Reading a nanobody interface on a cyanobacterial methyltransferase

The starting design is a nanobody that rests all three of its CDR loops on a largely helical surface of an S-adenosyl-L-methionine-dependent methyltransferase from Cyanophyceae.

Target sequence: MIRSPEQFVYYSAYLMAAIRAQETERRDRLFSDPFAAQLAGKEAMALLDKQVTSQDKDFVAIRTRMFDDLVLKHAPAIKQVVILASGMDTRAFRLSLPKDLQLYEIDYEEILDAKNAILAEVSPKCQRHAIAADLTKLWTPRLFAAGYDSHSPSIWLLEGLLMYLNETDAHTLLQTVSRMTAPGSQIGLDLVNRKAAIDNDPYRAYFRSGVDIPEVVLSDYGWTTKVFQPGDEGASFGRCKTPPPPRDNPDISRAFIVHATKES

Starting nanobody sequence: QVQLQESGGGLVQPGGSLRLSCAASGSLDSFIFVGWYRQDPGKGRELVALIFVIGITDYAGSVKGRFTISRDNAKNTVYLEMSSLKPEDTAVYYCNAGRFSFLFYLEHFWGQGTQVTVSS

The two are predicted to dock like this:
Amino acid sequence: MIRSPEQFVYYSAYLMAAIRAQETERRDRLFSDPFAAQLAGKEAMALLDKQVTSQDKDFVAIRTRMFDDLVLKHAPAIKQVVILASGMDTRAFRLSLPKDLQLYEIDYEEILDAKNAILAEVSPKCQRHAIAADLTKLWTPRLFAAGYDSHSPSIWLLEGLLMYLNETDAHTLLQTVSRMTAPGSQIGLDLVNRKAAIDNDPYRAYFRSGVDIPEVVLSDYGWTTKVFQPGDEGASFGRCKTPPPPRDNPDISRAFIVHATKES
Amino acid sequence: QVQLQESGGGLVQPGGSLRLSCAASGSLDSFIFVGWYRQDPGKGRELVALIFVIGITDYAGSVKGRFTISRDNAKNTVYLEMSSLKPEDTAVYYCNAGRFSFLFYLEHFWGQGTQVTVSS
Repeated sequence: MIRSPEQFVYYSAYLMAAIRAQETERRDRLFSDPFAAQLAGKEAMALLDKQVTSQDKDFVAIRTRMFDDLVLKHAPAIKQVVILASGMDTRAFRLSLPKDLQLYEIDYEEILDAKNAILAEVSPKCQRHAIAADLTKLWTPRLFAAGYDSHSPSIWLLEGLLMYLNETDAHTLLQTVSRMTAPGSQIGLDLVNRKAAIDNDPYRAYFRSGVDIPEVVLSDYGWTTKVFQPGDEGASFGRCKTPPPPRDNPDISRAFIVHATKES
Repeated sequence: QVQLQESGGGLVQPGGSLRLSCAASGSLDSFIFVGWYRQDPGKGRELVALIFVIGITDYAGSVKGRFTISRDNAKNTVYLEMSSLKPEDTAVYYCNAGRFSFLFYLEHFWGQGTQVTVSS
């Protein structure tokens, strides 16, 4: 039996950690992640420049910073954070978070066990819960069992996730999150347009969906959005030198970084 | 532009061995994985074996223990050593490589295929 999608997902999580480690070494860094190099390991660090362009490294740095800022802005008032497909994320360990904040990381058991083993001697800045689950199956009972309260506002991160789901699974996930999220809650997510999904993988082996108008799609799930492309005001930080492509041209591949607020 | 060139196919008797080669036009380290697929007429391609850039290998259950995938970075070449060949291994074998492209999407490259025939 071939397990290539799962092994690819695991490798990409280590590669994302390598990007954060390289960002941390820059004088002009957008964030600092002192745990990233250890999580990435020597192989991912050695292969980073052979496999990842400087443009994509800058995109990851911008996205990380924008979602760090979202969490830090709202965490004093909102006491719950949920990170779906957390991979090698370290926000629970590196962000200046209130000690009583409840932070839930959801991913496959193997990746969470690997992260927990590497960070075994590091104390989280908040109350961290690592929850093993498959997001394409019934996962929400484990989140509620860990203490999540759907009647209180929460912050959600869906980082590097939705484009790997087919349209049905992406819809189901967004609907599920919407149904368990109180008004005033915040979500950070990224998307690619349909052109980017089709052009890069026409056999849809790994990237399976794209969205042309995130504002419309997310409004159907109750979210009022701020949609950025890398290079927009608030989504550049002096790191993106390419102007964002025009929003109204579906034939140009693009990424979206989205902050959104749940309506009442 | 990435090109993949397969070689080493041919006719072999049951129980025999073949070595397939896939020569890449660029560094193998730029690929996340390189692998072999095979295709019967009128069917889709099925994965036979993968080798990831970090050295992890994966095999279809039907070939595990009989086939070995390996890479030679100095020659930019991936090999499939096939042993204990069976008539059901008869297929066109395609080399496939994947690498990151825009926003970490996978870009796939395919060779033109090489015929393996195991006479019964």

Residues are numbered sequentially along each chain, not by an antibody scheme. CDR1 lies against the target's Leu47, Lys50 and Gln51, CDR2 against its Gln7 and Tyr11, and CDR3 reaches its Met16, Asp56, Phe59 and Phe207. Every structure and binding outcome here is a computed prediction, with no measured affinity behind it. Each variant mutates the incumbent, the best nanobody so far, and is compared with it.

Q: What does I32V in CDR1 do?

A: Predicted binding is improved, and the mutation is carried forward. The binder's Ile32 touches target Phe8, Tyr11 and Gln51, whereas the smaller valine keeps only Phe8. Framework Tyr37 gains target Tyr203, so losing a methyl group may let the nanobody settle more favorably.

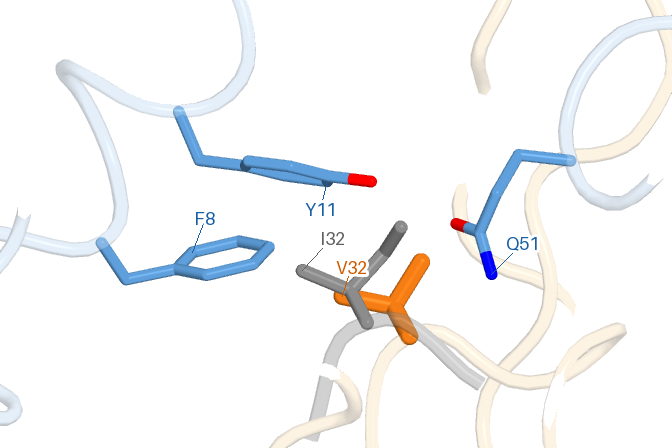
I32V with target Phe8, Tyr11 and Gln51; close-ups show the old side chain in gray, the new in orange and target residues in blue. Only one of the repeated predictions is pictured each time, with dashes for its possible hydrogen bonds; the text follows the consensus of the predictions, so the two can differ.

Q: How does D58E in CDR2 fare with F102R and F104Q in CDR3?

A: The variant is predicted to bind far more weakly. The binder shifts, with its Glu58 hydrogen-bonding to target Gln7 and its Arg102 meeting target Asp56. Binder Phe104 had packed against target Met16, Ile19, Val52, Asp56 and Val60; glutamine keeps only Met16, while hydrogen-bonding to Arg63 and Tyr164. The new polar bonds probably cannot repay the lost hydrophobic packing.

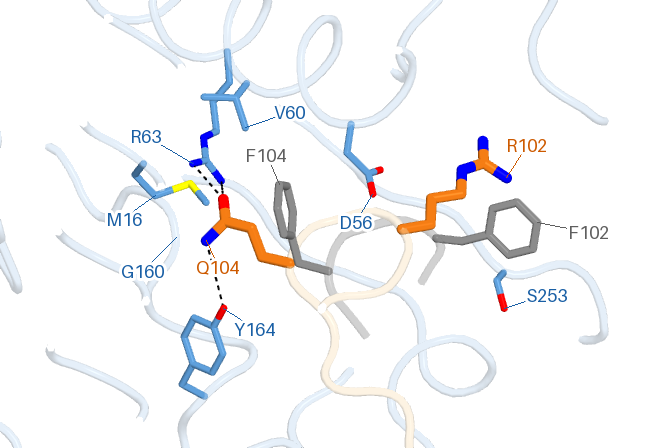
F104Q and F102R with target Met16, Asp56, Val60, Arg63 and Tyr164.

Q: What follows from I54F in CDR2 plus F102G?

A: Predicted binding is reduced. Binder position 54 keeps target Tyr11 and trades Ile2 for Glu43 and Leu47, while position 102 only grazes the target before and after. These contacts offer no clear explanation, though glycine could loosen CDR3.

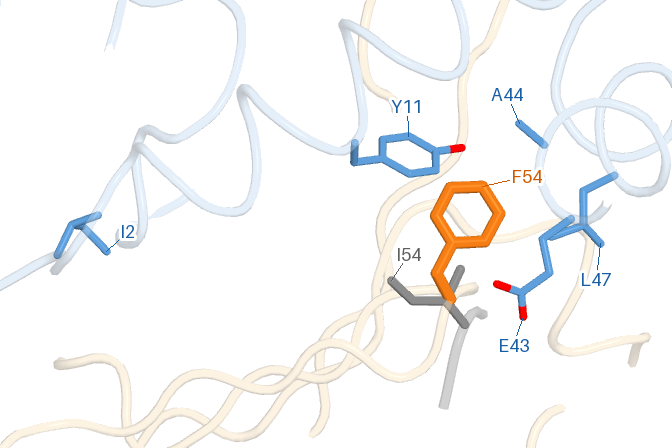
I54F with target Ile2, Tyr11, Glu43 and Leu47.

Q: What about F33G in CDR1 with F100V and Y105R in CDR3?

A: This is a poorer predicted binder. The binder's Phe33 has no steady contact to lose, but Val100 gives up target Leu15, and Arg105 leaves the patch that tyrosine covered, including target Val192, Ala196 and Phe207. The nanobody repositions. A charged side chain plausibly suits that nonpolar patch badly, although the mutations cannot be separated.

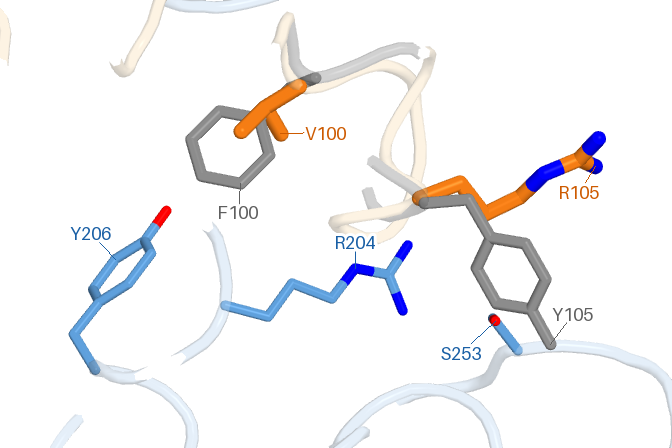
Y105R and F100V with target Arg204, Tyr206 and Ser253, the old binder laid onto the new pose.

Q: How do V53N and D58Q in CDR2 combine with F104Y?

A: They are predicted to diminish binding sharply. No reliable binding arrangement emerges, so the new contacts are unknown. Binder Val53 had rested on target Tyr11 and Leu47, Asp58 on target Pro5, and Phe104 in the pocket around target Met16. Added polarity at the hydrophobic sites is a possible cause.

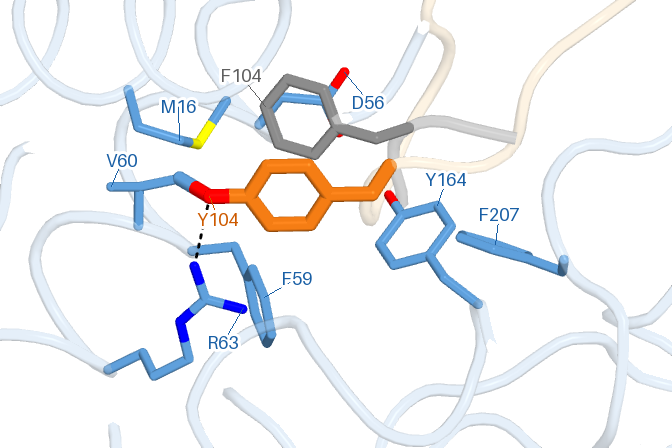
F104Y with target Met16, Asp56, Phe59 and Val60.

Q: What does I54F do alone?

A: Predicted binding is essentially unchanged, and the incumbent stays. The ring again keeps target Tyr11 and exchanges Ile2 for Glu43 and Leu47, so the site apparently accepts either hydrophobic shape. This points to F102G as the likely liability in the earlier pair.

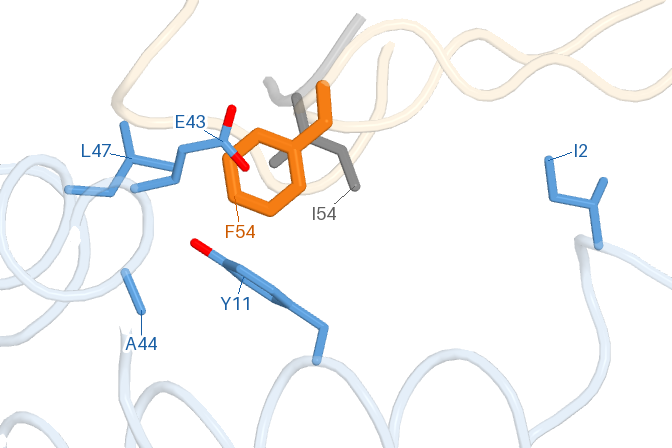
I54F with target Tyr11, Glu43, Ala44 and Leu47.

Q: What happens with L103I and F104T in CDR3?

A: Predicted binding falls steeply. Binder position 103 loses its backbone hydrogen bond to target Asp56 and its packing against Phe59. Thr104 leaves the target's Met16 pocket as the nanobody moves. Two adjacent beta-branched residues may distort the loop, and threonine is probably too small and polar to replace the ring.

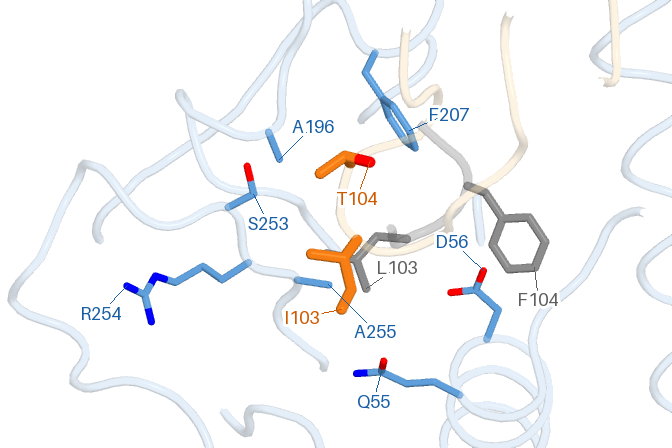
L103I and F104T with target Asp56, Ala196, Ser253 and Arg254.

Q: How does F31L in CDR1 fare alongside F102W and L106K in CDR3?

A: The combination is predicted to be harmful. Binder Leu31 preserves the backbone hydrogen bond to target Gln51, and Trp102, like the phenylalanine before it, only brushes the surface. Position 106 moves from target Tyr206 to Phe8. Lysine may suit these aromatic neighbors less well than leucine, but its effect is not isolated.

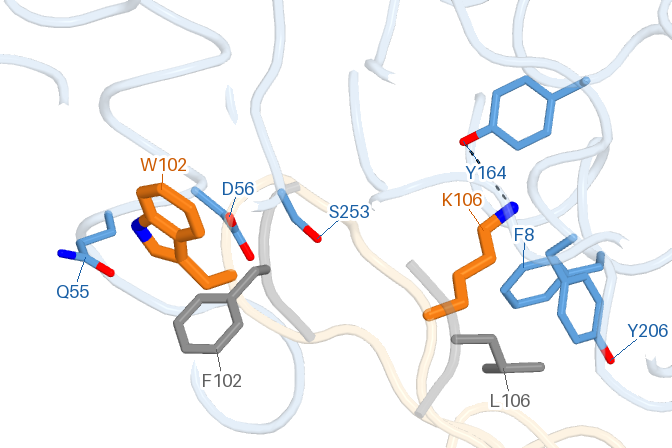
L106K and F102W with target Phe8, Asp56, Tyr206 and Ser253.

Q: What is the effect of D29G in CDR1?

A: The nanobody is predicted to bind much more weakly. Its Asp29 forms a salt bridge with target Lys50 and packs against that residue and Leu47. Glycine retains only the backbone hydrogen bond to target Gln51. This single mutation makes a strong case for the acidic side chain, though extra loop flexibility may also contribute.

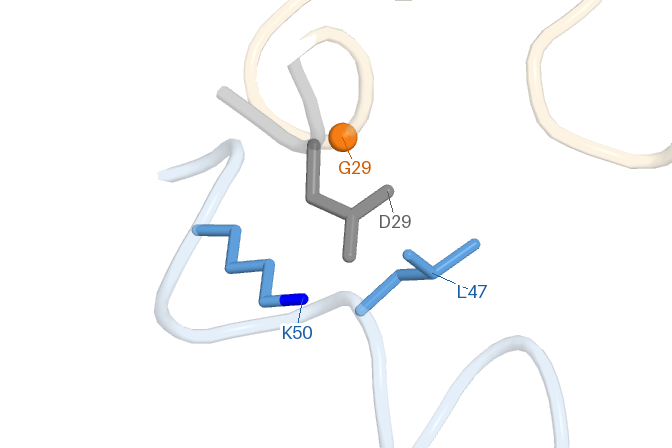
D29G with target Leu47 and Lys50.

Q: What comes of S30F in CDR1 with V53Q in CDR2?

A: Predicted binding is reduced. Binder Phe30 packs against target Lys50, which serine hardly reached, while Gln53 keeps target Leu47 but loses Tyr11. The binder shifts, perhaps because the longer polar side chain fits awkwardly at position 53.

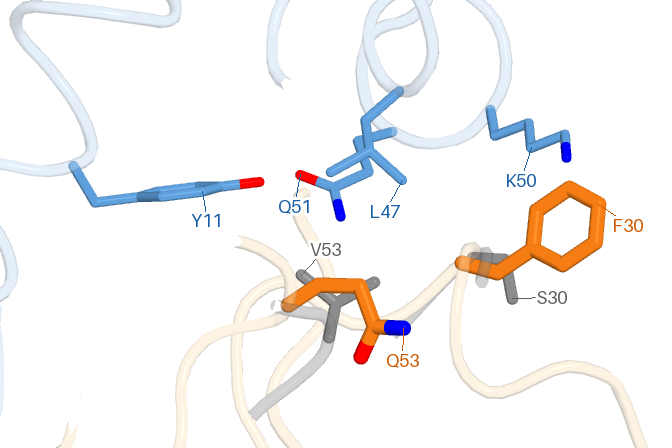
V53Q and S30F with target Tyr11, Leu47, Lys50 and Gln51.

Q: And V32Q in CDR1 with I56K in CDR2?

A: The result is a far poorer predicted binder, with no dependable placement on the target. Binder Val32 had contacted target Phe8, and binder Ile56 the target's Ile2 through Pro5. Either polar replacement could upset that packing, and lysine might also be repelled by target Arg3.

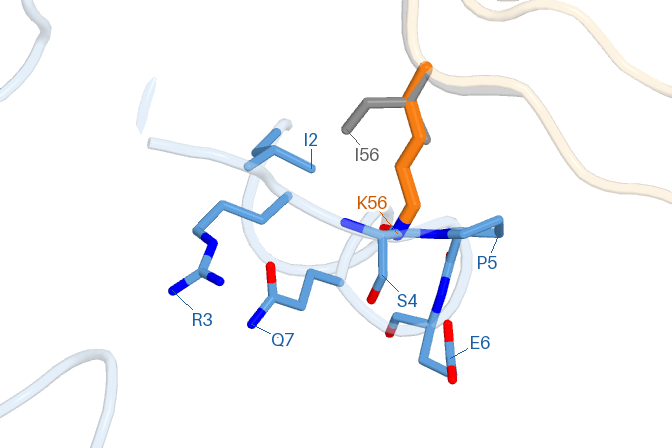
I56K with target Ile2, Arg3, Ser4 and Pro5, the variant laid onto the earlier design's pose.

Q: What do L103A and Y105L do in CDR3?

A: Together they are predicted to boost binding, and both join the incumbent. Binder Ala103 keeps the backbone hydrogen bond to target Asp56 and the Phe59 contact, but releases Arg254 and Ala255. Leu105 retains target Val192 and Ala196, losing Ala197, Ile198 and Phe207 while gaining Met163. Smaller nonpolar side chains may seat the loop more comfortably.

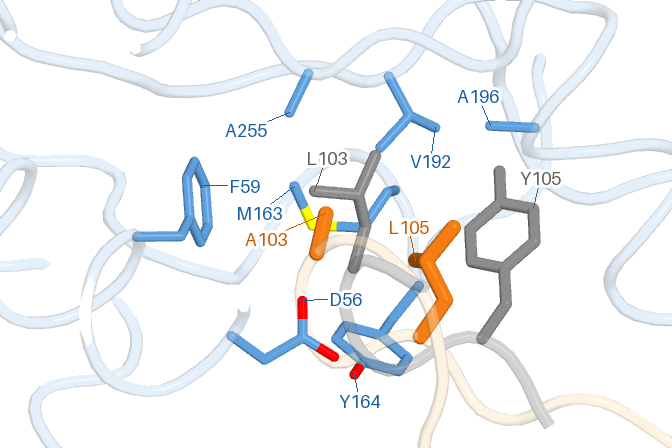
Y105L and L103A with target Asp56, Phe59, Met163, Val192 and Ala196.

Q: How does the combination of S30R, V53G and A103F fare?

A: It is predicted to bind more tightly and becomes the incumbent. Binder Arg30 remains at the fringe, and Gly53 largely lets go of target Tyr11 and Leu47. Phe103 keeps the backbone bond to target Asp56 while swapping Phe59 for Pro230 and Arg254. The nanobody shifts, bringing its Phe33 onto target Tyr206 and its Tyr37 back onto Tyr203. Both the new ring and the room left by glycine could help.

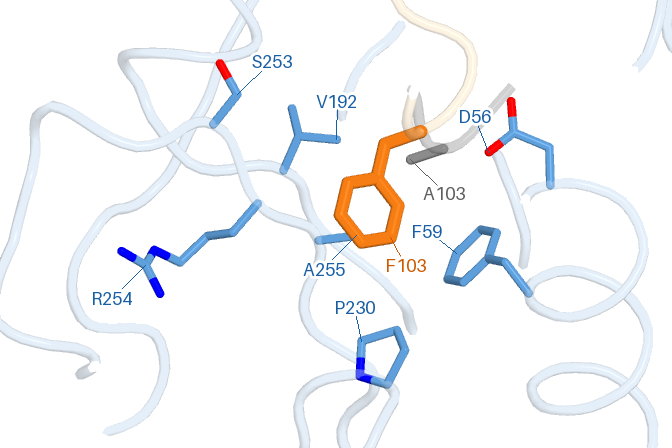
A103F with target Asp56, Phe59, Pro230 and Arg254.

Q: What follows from F52W in CDR2 with F104L?

A: Predicted binding is greatly reduced. Binder Trp52 keeps the same target partners, Gln7, Phe8 and Tyr11. Leu104 holds target Met16, Val52 and Asp56 but loses Phe59 and Val60, and its backbone bonds to Tyr164 instead of Asp56 and Asn200. Leucine may underfill the pocket, though the bulkier tryptophan could also drive the accompanying shift.

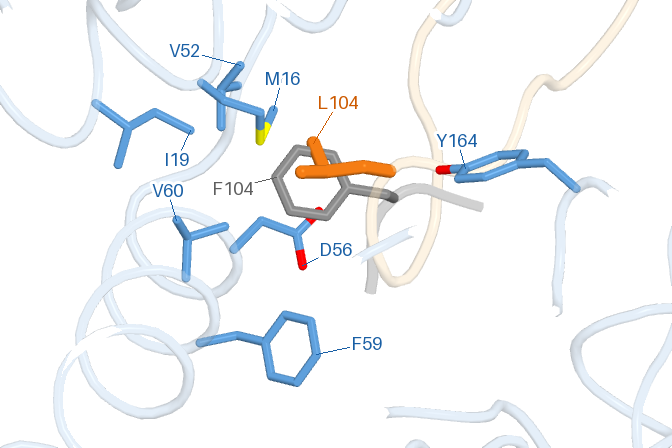
F104L with target Met16, Val52, Asp56, Phe59, Val60 and Tyr164.

Q: What about F52Y with F104V?

A: This pair is predicted to be very harmful. Binder Tyr52 keeps its neighbors and adds a hydrogen bond to the backbone of target Phe8. Val104 touches target Met16, Phe59 and Val60, but loses Val52 and the backbone bonds to Asp56 and Asn200, and the nanobody moves. Hydrophobicity alone seems insufficient here.

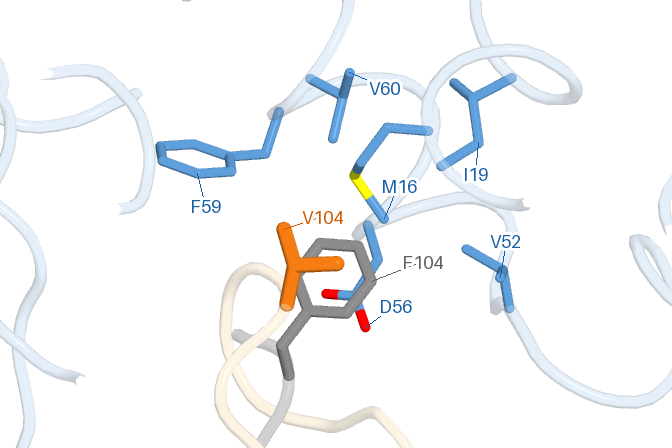
F104V with target Met16, Val52, Asp56, Phe59 and Val60.

Q: How does R30Y fare with F104Y?

A: The variant is predicted to bind more weakly. Binder Tyr30 gains packing against target Lys50. Tyr104 keeps target Met16, Phe59 and Val60 and reaches Phe207, but loses Val52 and both backbone hydrogen bonds. Its hydroxyl may prevent the ring from seating as phenylalanine does.

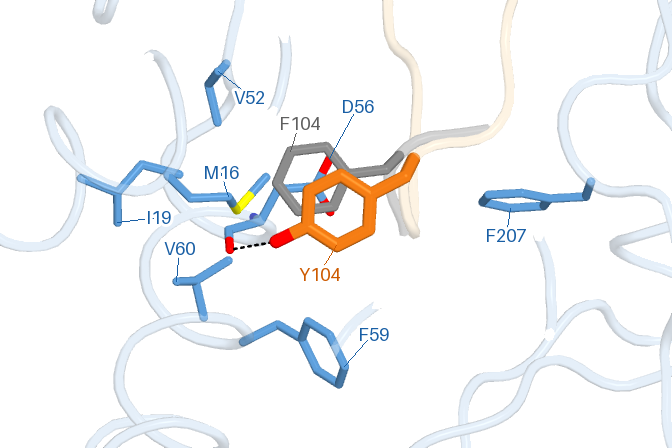
F104Y with target Met16, Val52, Phe59, Val60 and Phe207.

The best design carries S30R, I32V, V53G, L103F and Y105L. It is a far better predicted binder than the start, with a confidently modelled interface.

Final nanobody sequence: QVQLQESGGGLVQPGGSLRLSCAASGSLDRFVFVGWYRQDPGKGRELVALIFGIGITDYAGSVKGRFTISRDNAKNTVYLEMSSLKPEDTAVYYCNAGRFSFFFLLEHFWGQGTQVTVSS

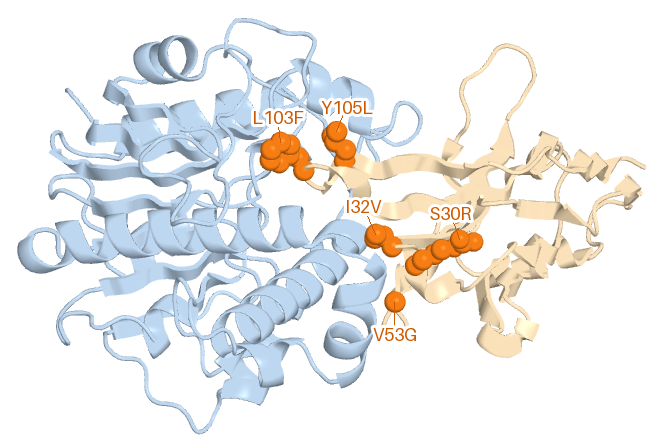
The final complex, with the target in pale blue, the binder in pale orange and side chains that differ from the start as orange spheres.

For this target, the predictions favor an aspartate at binder position 29 facing target Lys50, and a phenylalanine at 104 among target Met16, Val52, Phe59 and Val60. Every variant replacing that phenylalanine fares worse, although each carries other mutations too. Binder position 103 accepts small or large nonpolar side chains in designs that keep its backbone bond to target Asp56, and leucines at 105 and 106 suit the target's Ala196, Phe207 and Tyr206.

Around target Phe8 and Tyr11, the predictions favor hydrophobic binder residues: valine at 32, phenylalanine at 52 and 100, and isoleucine at 54 and 56, with phenylalanine also tolerated at 54. They argue against glycine at 29 and probably 102, and, more tentatively, against polar or charged replacements at 32, 53, 56, 105 and 106. Extra hydrogen bonds do not appear to compensate for disturbed hydrophobic packing.